The target is ribonuclease H from Dendryphion nanum: MVYTMVIKVDGGCRETYPYPTNQRAELAAIIIALEQALQKYDSLETSPYMDMTAMSDSKYAIQCMANWIYMWSQNGWVNAARYQVANQDLIKRTSDLDNELKRRGTVTYE

The starting binder is an antibody Fv: VH: QVQLVQSGAEVRKPGASVKVSCKASGDIFSRFIYSWVRQAPGQGLEWMGSIDPYYGKTAYAQKFQGRVTITADESTSTAYMELSSLRSEDTAIYYCARSKPRAPYFRSWGKGTLVTVSS VL: DIQMTQSPSTLSASIGDRVTITCRASEGISDNLAWYQQKPGKAPKLLIYKASNLRSGAPSRFSGSGSGTDFTLTISSLQPDDFATYYCQQYYSERTTFGGGTKLEIK

Folding the sequences together gives this model.
Amino acid sequence: MVYTMVIKVDGGCRETYPYPTNQRAELAAIIIALEQALQKYDSLETSPYMDMTAMSDSKYAIQCMANWIYMWSQNGWVNAARYQVANQDLIKRTSDLDNELKRRGTVTYE
Amino acid sequence: QVQLVQSGAEVRKPGASVKVSCKASGDIFSRFIYSWVRQAPGQGLEWMGSIDPYYGKTAYAQKFQGRVTITADESTSTAYMELSSLRSEDTAIYYCARSKPRAPYFRSWGKGTLVTVSS
Amino acid sequence: DIQMTQSPSTLSASIGDRVTITCRASEGISDNLAWYQQKPGKAPKLLIYKASNLRSGAPSRFSGSGSGTDFTLTISSLQPDDFATYYCQQYYSERTTFGGGTKLEIK
Repeated sequence: MVYTMVIKVDGGCRETYPYPTNQRAELAAIIIALEQALQKYDSLETSPYMDMTAMSDSKYAIQCMANWIYMWSQNGWVNAARYQVANQDLIKRTSDLDNELKRRGTVTYE
Repeated sequence: QVQLVQSGAEVRKPGASVKVSCKASGDIFSRFIYSWVRQAPGQGLEWMGSIDPYYGKTAYAQKFQGRVTITADESTSTAYMELSSLRSEDTAIYYCARSKPRAPYFRSWGKGTLVTVSS
Repeated sequence: DIQMTQSPSTLSASIGDRVTITCRASEGISDNLAWYQQKPGKAPKLLIYKASNLRSGAPSRFSGSGSGTDFTLTISSLQPDDFATYYCQQYYSERTTFGGGTKLEIK
């Protein structure tokens, strides 16, 4: 049995993290959505395979999660110019949540 | 339909060790946290420790730190609890229990394993 | 470790009574509290999680309330099947702890 979730991320969230920018607000919105998805899944009586899609209109957040985060976790969080990746506090938090969700099944960012 | 099947009753002398098993079925083993809770005759519930087999991480109650070892074997879907340096006060029913990660209340319980420590 | 104090330790009640059992934490635990029912010779059963969420399949006469340090389990109209021992559990900290239990007996 597969438990399917489609989560639409509200890109306007600025509430929890310091120094809000558009990019930080977009990351914060993804963090909240992933936390809510984990809570919803973990409240189930059973433990089905999870098939989750997180939908965001933020190109920045989608590229962080879908394309760059794995590379950064392997290279010590530096960009191509050898500087520290911006918004590292929020990106590391999203990576931790992503790993926890992937423990339960598949997570896709669109 | 989740089942936690525990090993049978054990009798030990003081100073010995005991290892109790808990075989899980019905779901993917590494998606859950496995915990051990004991209950002495006429007494309440006492959490001993837990293992997260996905990360290989354990936590132990302070009272049992150094005497309890909790392990897991994914290939057999089995969690183990070993208690060393047994005393008569360790006579109890030992339950395994299972929770979801980030939701550490116990939705499923084994039937318990009686461990008797007598001289 | 966070200490959980249940009261009363024993409660005598009649079928049809409204019953309240309390659980107090030694420090704030938000809503990270569960309630269990245990009958003699049986493993505990989860009734309530997150202080107030009734487990699917549990009788609707059970309810939970509280946040922070003070929590209650209420049975709105006691039935014969409800005579058991009840335990609270905090799971706010990694080192989870149980209350001492409340034995609910027939009056």

The site spans the target's helical residues L38, Q39, D42, S43, L97, E100, R103 and R104, plus loop residues L44, E45 and S47. Binder residues are marked HC (heavy chain) or LC (light chain) and numbered sequentially along each chain; unmarked residues are the target's. All structures and binding changes are computed, not measured, and reflect how a structure prediction model rates each variant's interface.

Each round is compared with the baseline, the best design so far. What does N to Y at LC position 32 do?

Prediction: Affinity is expected to stay about the same. LC N32, in CDR-L1, has no stable target contact, and the tyrosine cannot be placed reliably. The baseline stands.

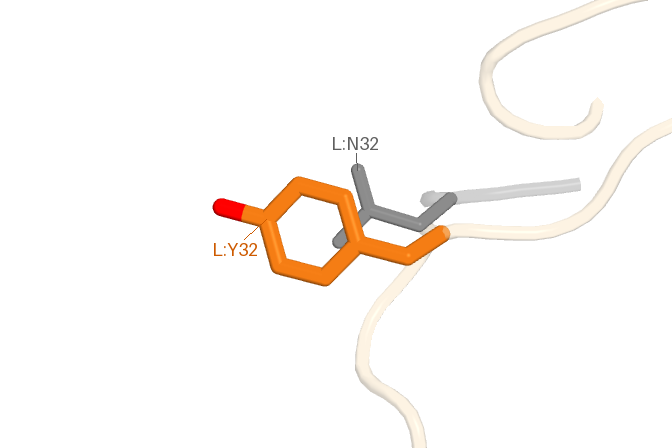
LC N to Y at position 32, with the old side chain gray, the new one orange and no target residue (blue in close-ups) near enough to draw. Dashes in these pictures mark polar contacts in a single prediction; the text follows the consensus of the predictions, so the two can differ.

What about R to K at HC position 31 with F to T at HC position 32, both in CDR-H1?

Prediction: The pair is expected to help and joins the baseline. HC K31 keeps the arginine's contact with R104, adds Y49 and hydrogen-bonds to the R103 backbone. HC F32 rested on S47, whereas threonine only grazes S47 and R103. Nearby, HC D27 and HC I28 gain contacts along T46 to P48. The loop may settle better, but neither mutation can be credited alone.

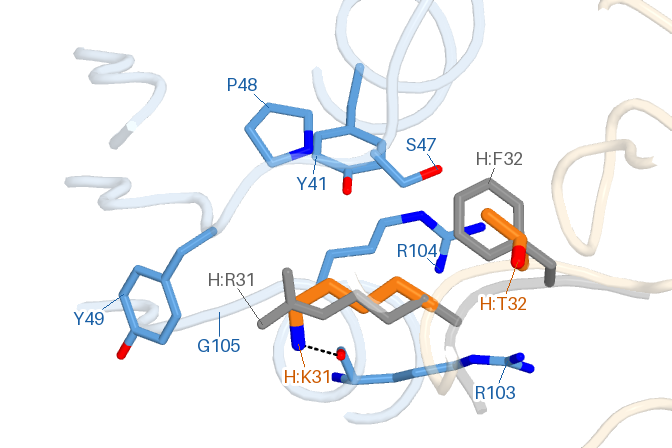
HC R to K at position 31 and F to T at position 32, near S47, Y49, R103 and R104.

How does R to Y at HC position 102, in CDR-H3, fare?

Prediction: A large predicted gain makes this the baseline. Arginine touched L38 and formed a salt bridge with E100, but sat near the positive R93. Tyrosine lies against L38, Q39, D42, L97 and E100, with a backbone hydrogen bond to D42. The ring probably covers the leucines better while removing the charge repulsion.

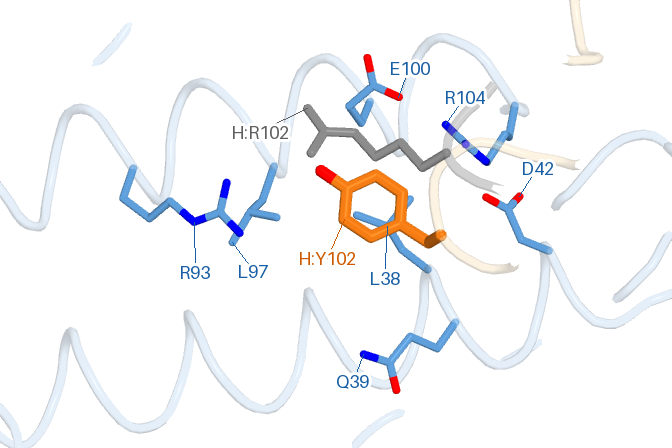
HC R to Y at position 102, among L38, Q39, D42, R93, L97 and E100.

Next door, what follows from A to Y at HC position 103?

Prediction: Modelled affinity falls sharply. HC A103 sits against D42, and its replacement has no dependable placement. There may be too little room for a ring.

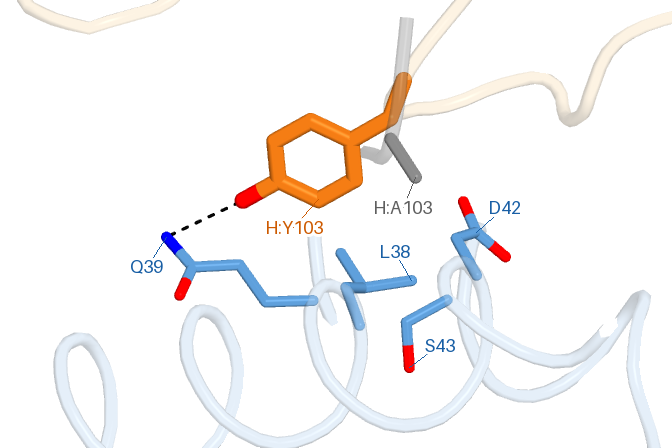
HC A to Y at position 103, beside L38, Q39, D42 and S43.

What if K to R at HC position 31 restores the original residue?

Prediction: Expected affinity is essentially unchanged, so lysine stays. In this baseline it touches S47. Arginine adds R104 and hydrogen bonds to the S47 and R103 backbones, yet these bring no clear benefit. Either long, positive side chain seems acceptable.

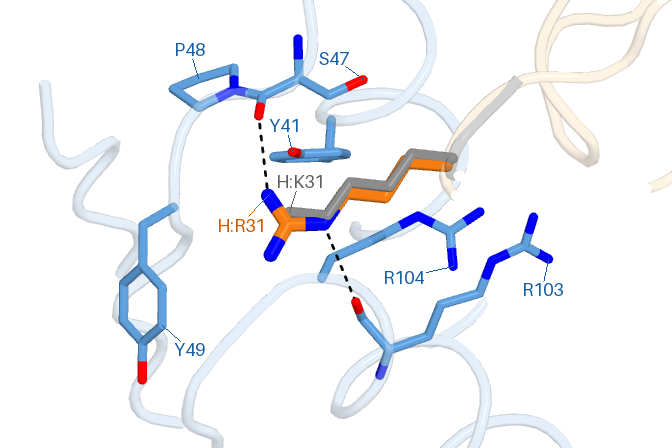
HC K to R at position 31, near S47, R103 and R104.

What comes of pairing D to L at HC position 52 with R to E at LC position 55?

Prediction: The variant is far less likely to bind, by the model. HC D52 in CDR-H2 formed a salt bridge with R103, as did LC R55 in CDR-L2 with E45. Neither replacement is placed with confidence. Losing complementary charges is a plausible cause, though the two effects cannot be separated.

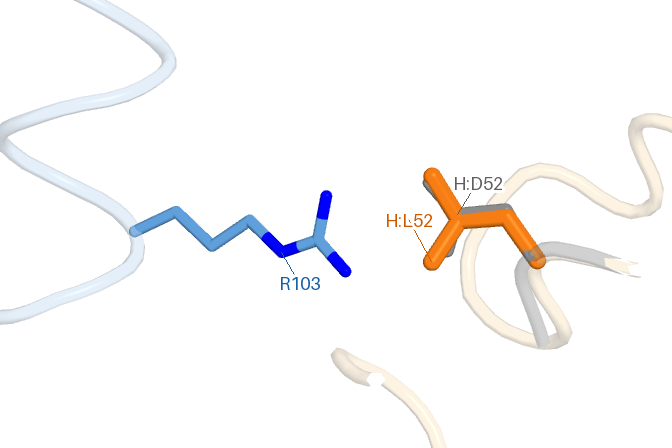
HC D to L at position 52 near R103, with the variant laid onto the earlier pose.

Does K to H at HC position 100 make a difference?

Prediction: Computed affinity decreases steeply. This CDR-H3 lysine lies along D42 and hydrogen-bonds to S47 and the L44 and T46 backbones. Histidine's position is uncertain; it may be too short to reach those partners.

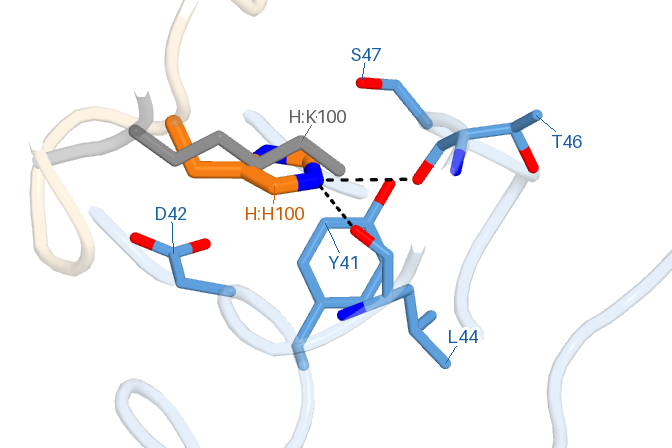
HC K to H at position 100, near D42, L44, T46 and S47.

How about K to F at HC position 100 with Y to W at HC position 102?

Prediction: Together they are expected to hurt badly, and neither ring finds a reliable position. Phenylalanine cannot make lysine's side-chain hydrogen bonds, and tryptophan may be too bulky for the patch at L38 and L97. Either could be responsible.

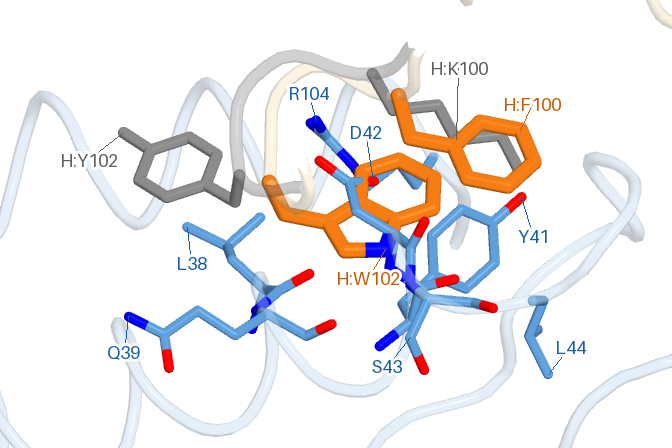
HC K to F at position 100 and Y to W at position 102, laid onto the earlier pose near L38, D42 and L44.

And Y to L at HC position 102 with A to N at HC position 103?

Prediction: This is a large predicted loss, with both placements uncertain. Leucine may cover less of the helical surface than tyrosine, and asparagine may crowd D42, but the round isolates neither.

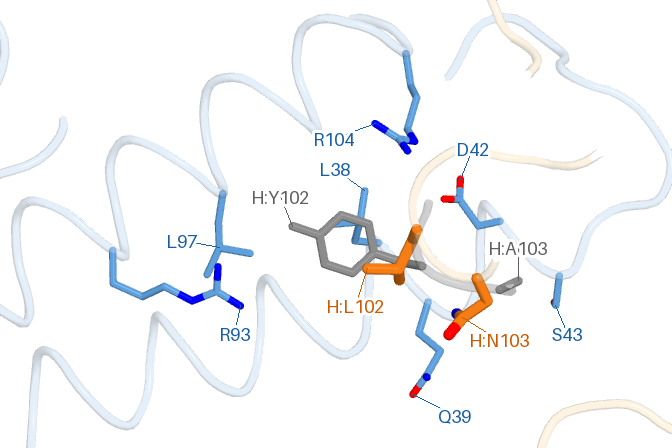
HC Y to L at position 102 and A to N at position 103, near L38, Q39, D42 and L97.

What happens with Y to D at HC position 54, in CDR-H2?

Prediction: Modelled affinity falls a long way. HC Y54 rests against R103. Aspartate could in principle pair with that arginine, but the model finds no convincing arrangement. A broad ring seems to suit R103 better here than an opposite charge.

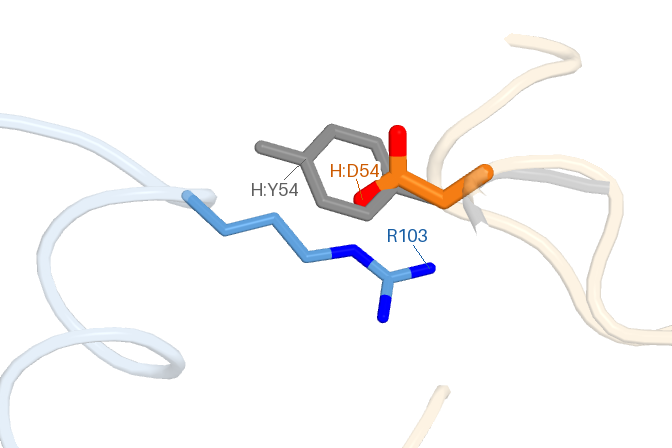
HC Y to D at position 54, laid onto the earlier pose beside R103.

Where does Y to N at HC position 102 lead?

Prediction: By the model, binding is much less likely. Asparagine hydrogen-bonds to E100 but gives up the ring's packing across both helices, and HC Y55 loses its own hydrogen bond to E100. A small polar group apparently cannot replace that coverage.

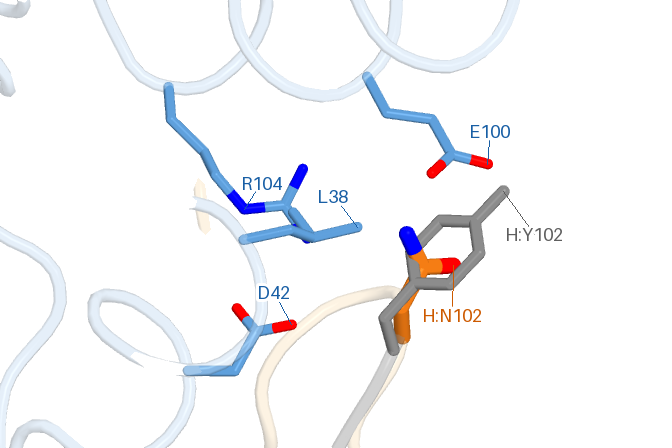
HC Y to N at position 102 near L38, D42 and E100, with the old binder laid onto the new pose.

What does K to Y at HC position 100 bring?

Prediction: Computed affinity holds about level, and lysine stays. Tyrosine keeps the D42 contact and the S47 hydrogen bond but drops those to the L44 and T46 backbones. HC Y105 and HC R107 gain hydrogen bonds while HC D27 loses contacts with T46 and S47. Reaching S47 may matter more here than carrying a charge.

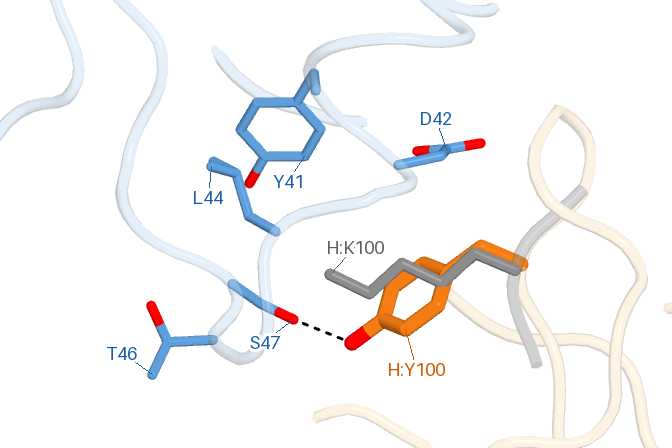
HC K to Y at position 100, near D42, L44, T46 and S47.

How do D to W at HC position 52 and K to N at HC position 100 fare together?

Prediction: Expected affinity decreases greatly, and neither new residue is reliably located. Tryptophan cannot form the salt bridge with R103, and asparagine probably falls short of S47. Their shares of the loss are unknown.

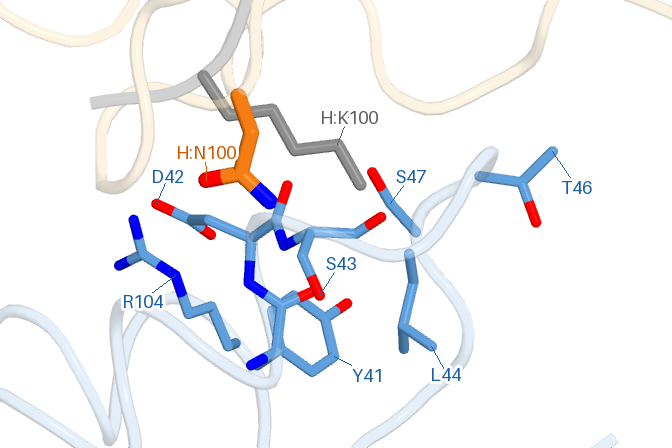
HC K to N at position 100, laid onto the earlier pose near D42, L44, T46 and S47.

What is the effect of R to G at HC position 107, in CDR-H3?

Prediction: Little change in binding is expected, and the baseline stands. Arginine formed a salt bridge with E45 and a hydrogen bond to the S43 backbone, while glycine makes no lasting contact. Those interactions appear dispensable.

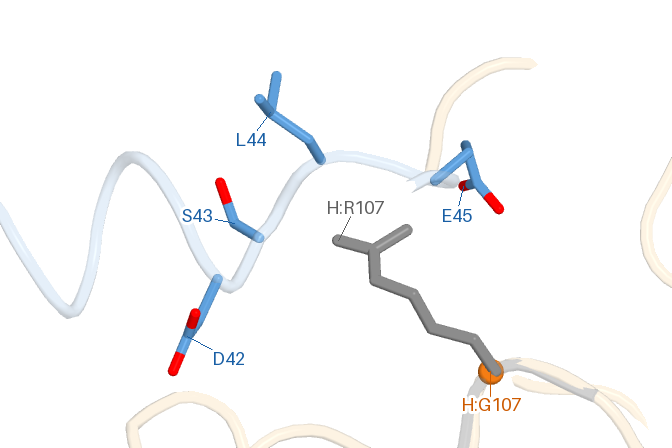
HC R to G at position 107, near S43, L44 and E45.

What about P to K at HC position 101, in the same loop?

Prediction: Modelled affinity rises, and the mutation enters the baseline. Proline only brushed D42, E100, R103 and R104. Lysine lies against E100 and forms a salt bridge, which likely explains the gain. HC Y105 and HC R107 also pick up hydrogen bonds, while CDR-H1 loses some contact with T46 and S47.

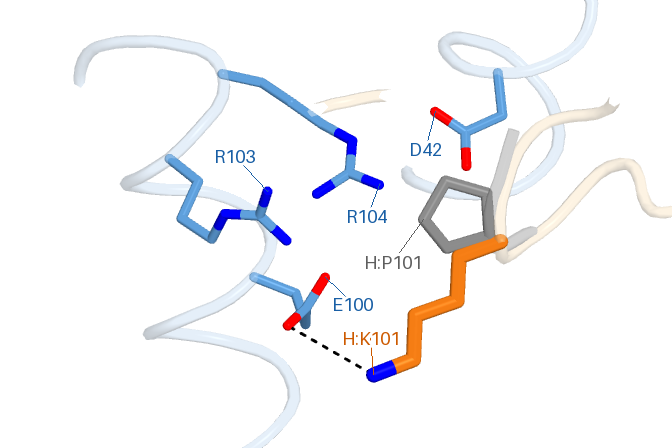
HC P to K at position 101, among D42, E100, R103 and R104.

How does Y to T at HC position 54 compare?

Prediction: It is expected to hurt. Threonine scarcely reaches R103, where the ring rested. HC Y55 gains a hydrogen bond to R103, but HC S30 loses one. As with aspartate, a small side chain seems a poor substitute.

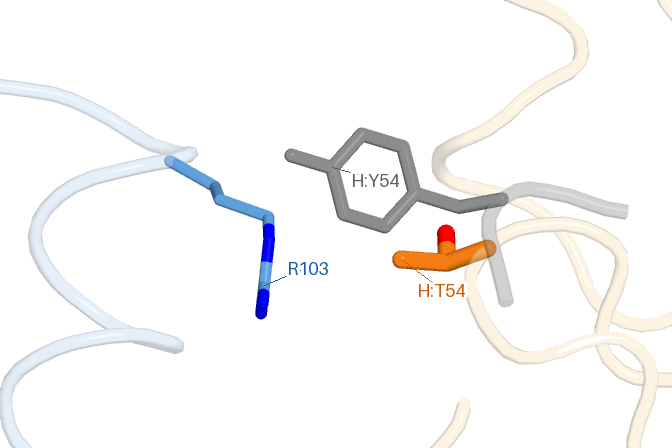
HC Y to T at position 54, beside R103.

What does Y to K at HC position 102 do?

Prediction: Predicted affinity falls steeply. Tyrosine spans L38, Q39, D42, L97 and E100, whereas the model cannot settle on a position for lysine. A slender, charged chain probably covers the leucines poorly, and it may be repelled by R93, as the original arginine may have been.

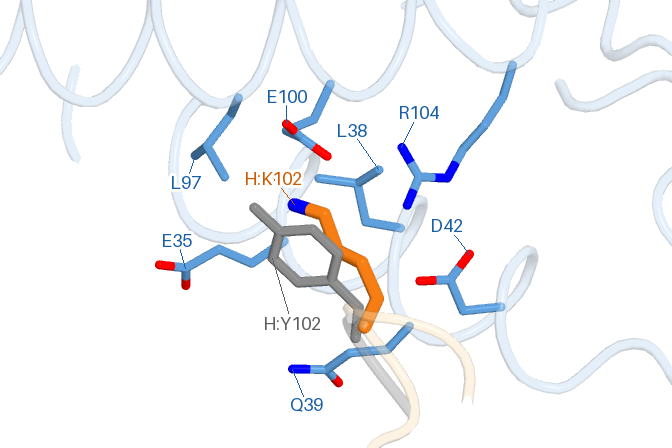
HC Y to K at position 102, laid onto the earlier pose near L38, Q39, D42, L97 and E100.

What results from Y to R at HC position 105, in CDR-H3?

Prediction: Computed affinity decreases. Tyrosine hydrogen-bonds to S43; arginine does too, adding packing and a bond to its backbone. However, HC K101 loses its packing on E100, HC R107 loses its bond to the D42 backbone, and the E45 salt bridge passes from LC R55 to HC R107. These shifts may outweigh the local additions.

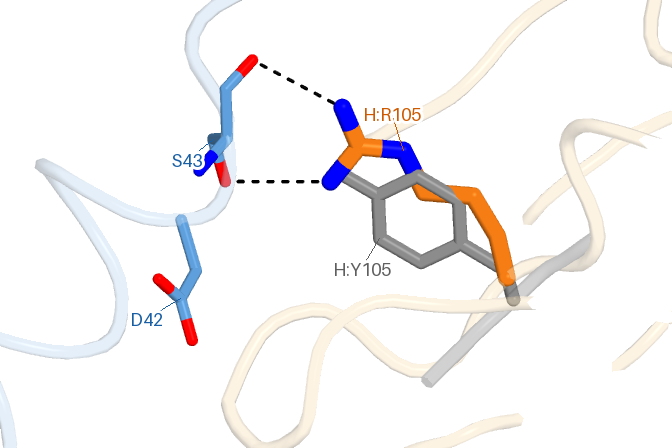
HC Y to R at position 105, beside D42 and S43.

The best design overall carries four HC mutations: R to K at position 31, F to T at position 32, P to K at position 101 and R to Y at position 102. It shows a large predicted gain over the start, and its interface is modelled with confidence.

Its sequence is: VH: QVQLVQSGAEVRKPGASVKVSCKASGDIFSKTIYSWVRQAPGQGLEWMGSIDPYYGKTAYAQKFQGRVTITADESTSTAYMELSSLRSEDTAIYYCARSKKYAPYFRSWGKGTLVTVSS VL: DIQMTQSPSTLSASIGDRVTITCRASEGISDNLAWYQQKPGKAPKLLIYKASNLRSGAPSRFSGSGSGTDFTLTISSLQPDDFATYYCQQYYSERTTFGGGTKLEIK

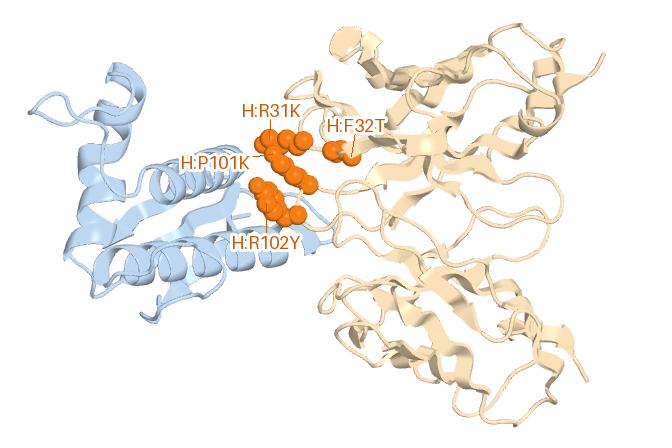
The whole final complex, with the target pale blue, the binder pale orange and the side chains that differ from the start as orange spheres.

So what does this target want from a binder? The predictions favor an interface centred on CDR-H3, with tyrosine at HC position 102 covering L38 and L97, and lysine at HC position 101 pairing with E100. They also favor a long hydrogen-bonding side chain, lysine or tyrosine, at HC position 100 to reach S47, a small alanine at HC position 103 against D42, and tyrosine over arginine at HC position 105, beside S43. Around that loop, the ring of HC Y54 rests on R103, HC Y55 hydrogen-bonds to E100, LC R55 pairs with E45, and HC position 31 accepts either lysine or arginine.

The predictions argue against small or positive side chains at HC position 102, a bulky ring at HC position 103, histidine at HC position 100 and small residues at HC position 54. Replacing HC D52 or LC R55 also looks risky, though neither is changed alone. By the model, the mutations tried at LC position 32 and HC position 107 make little difference.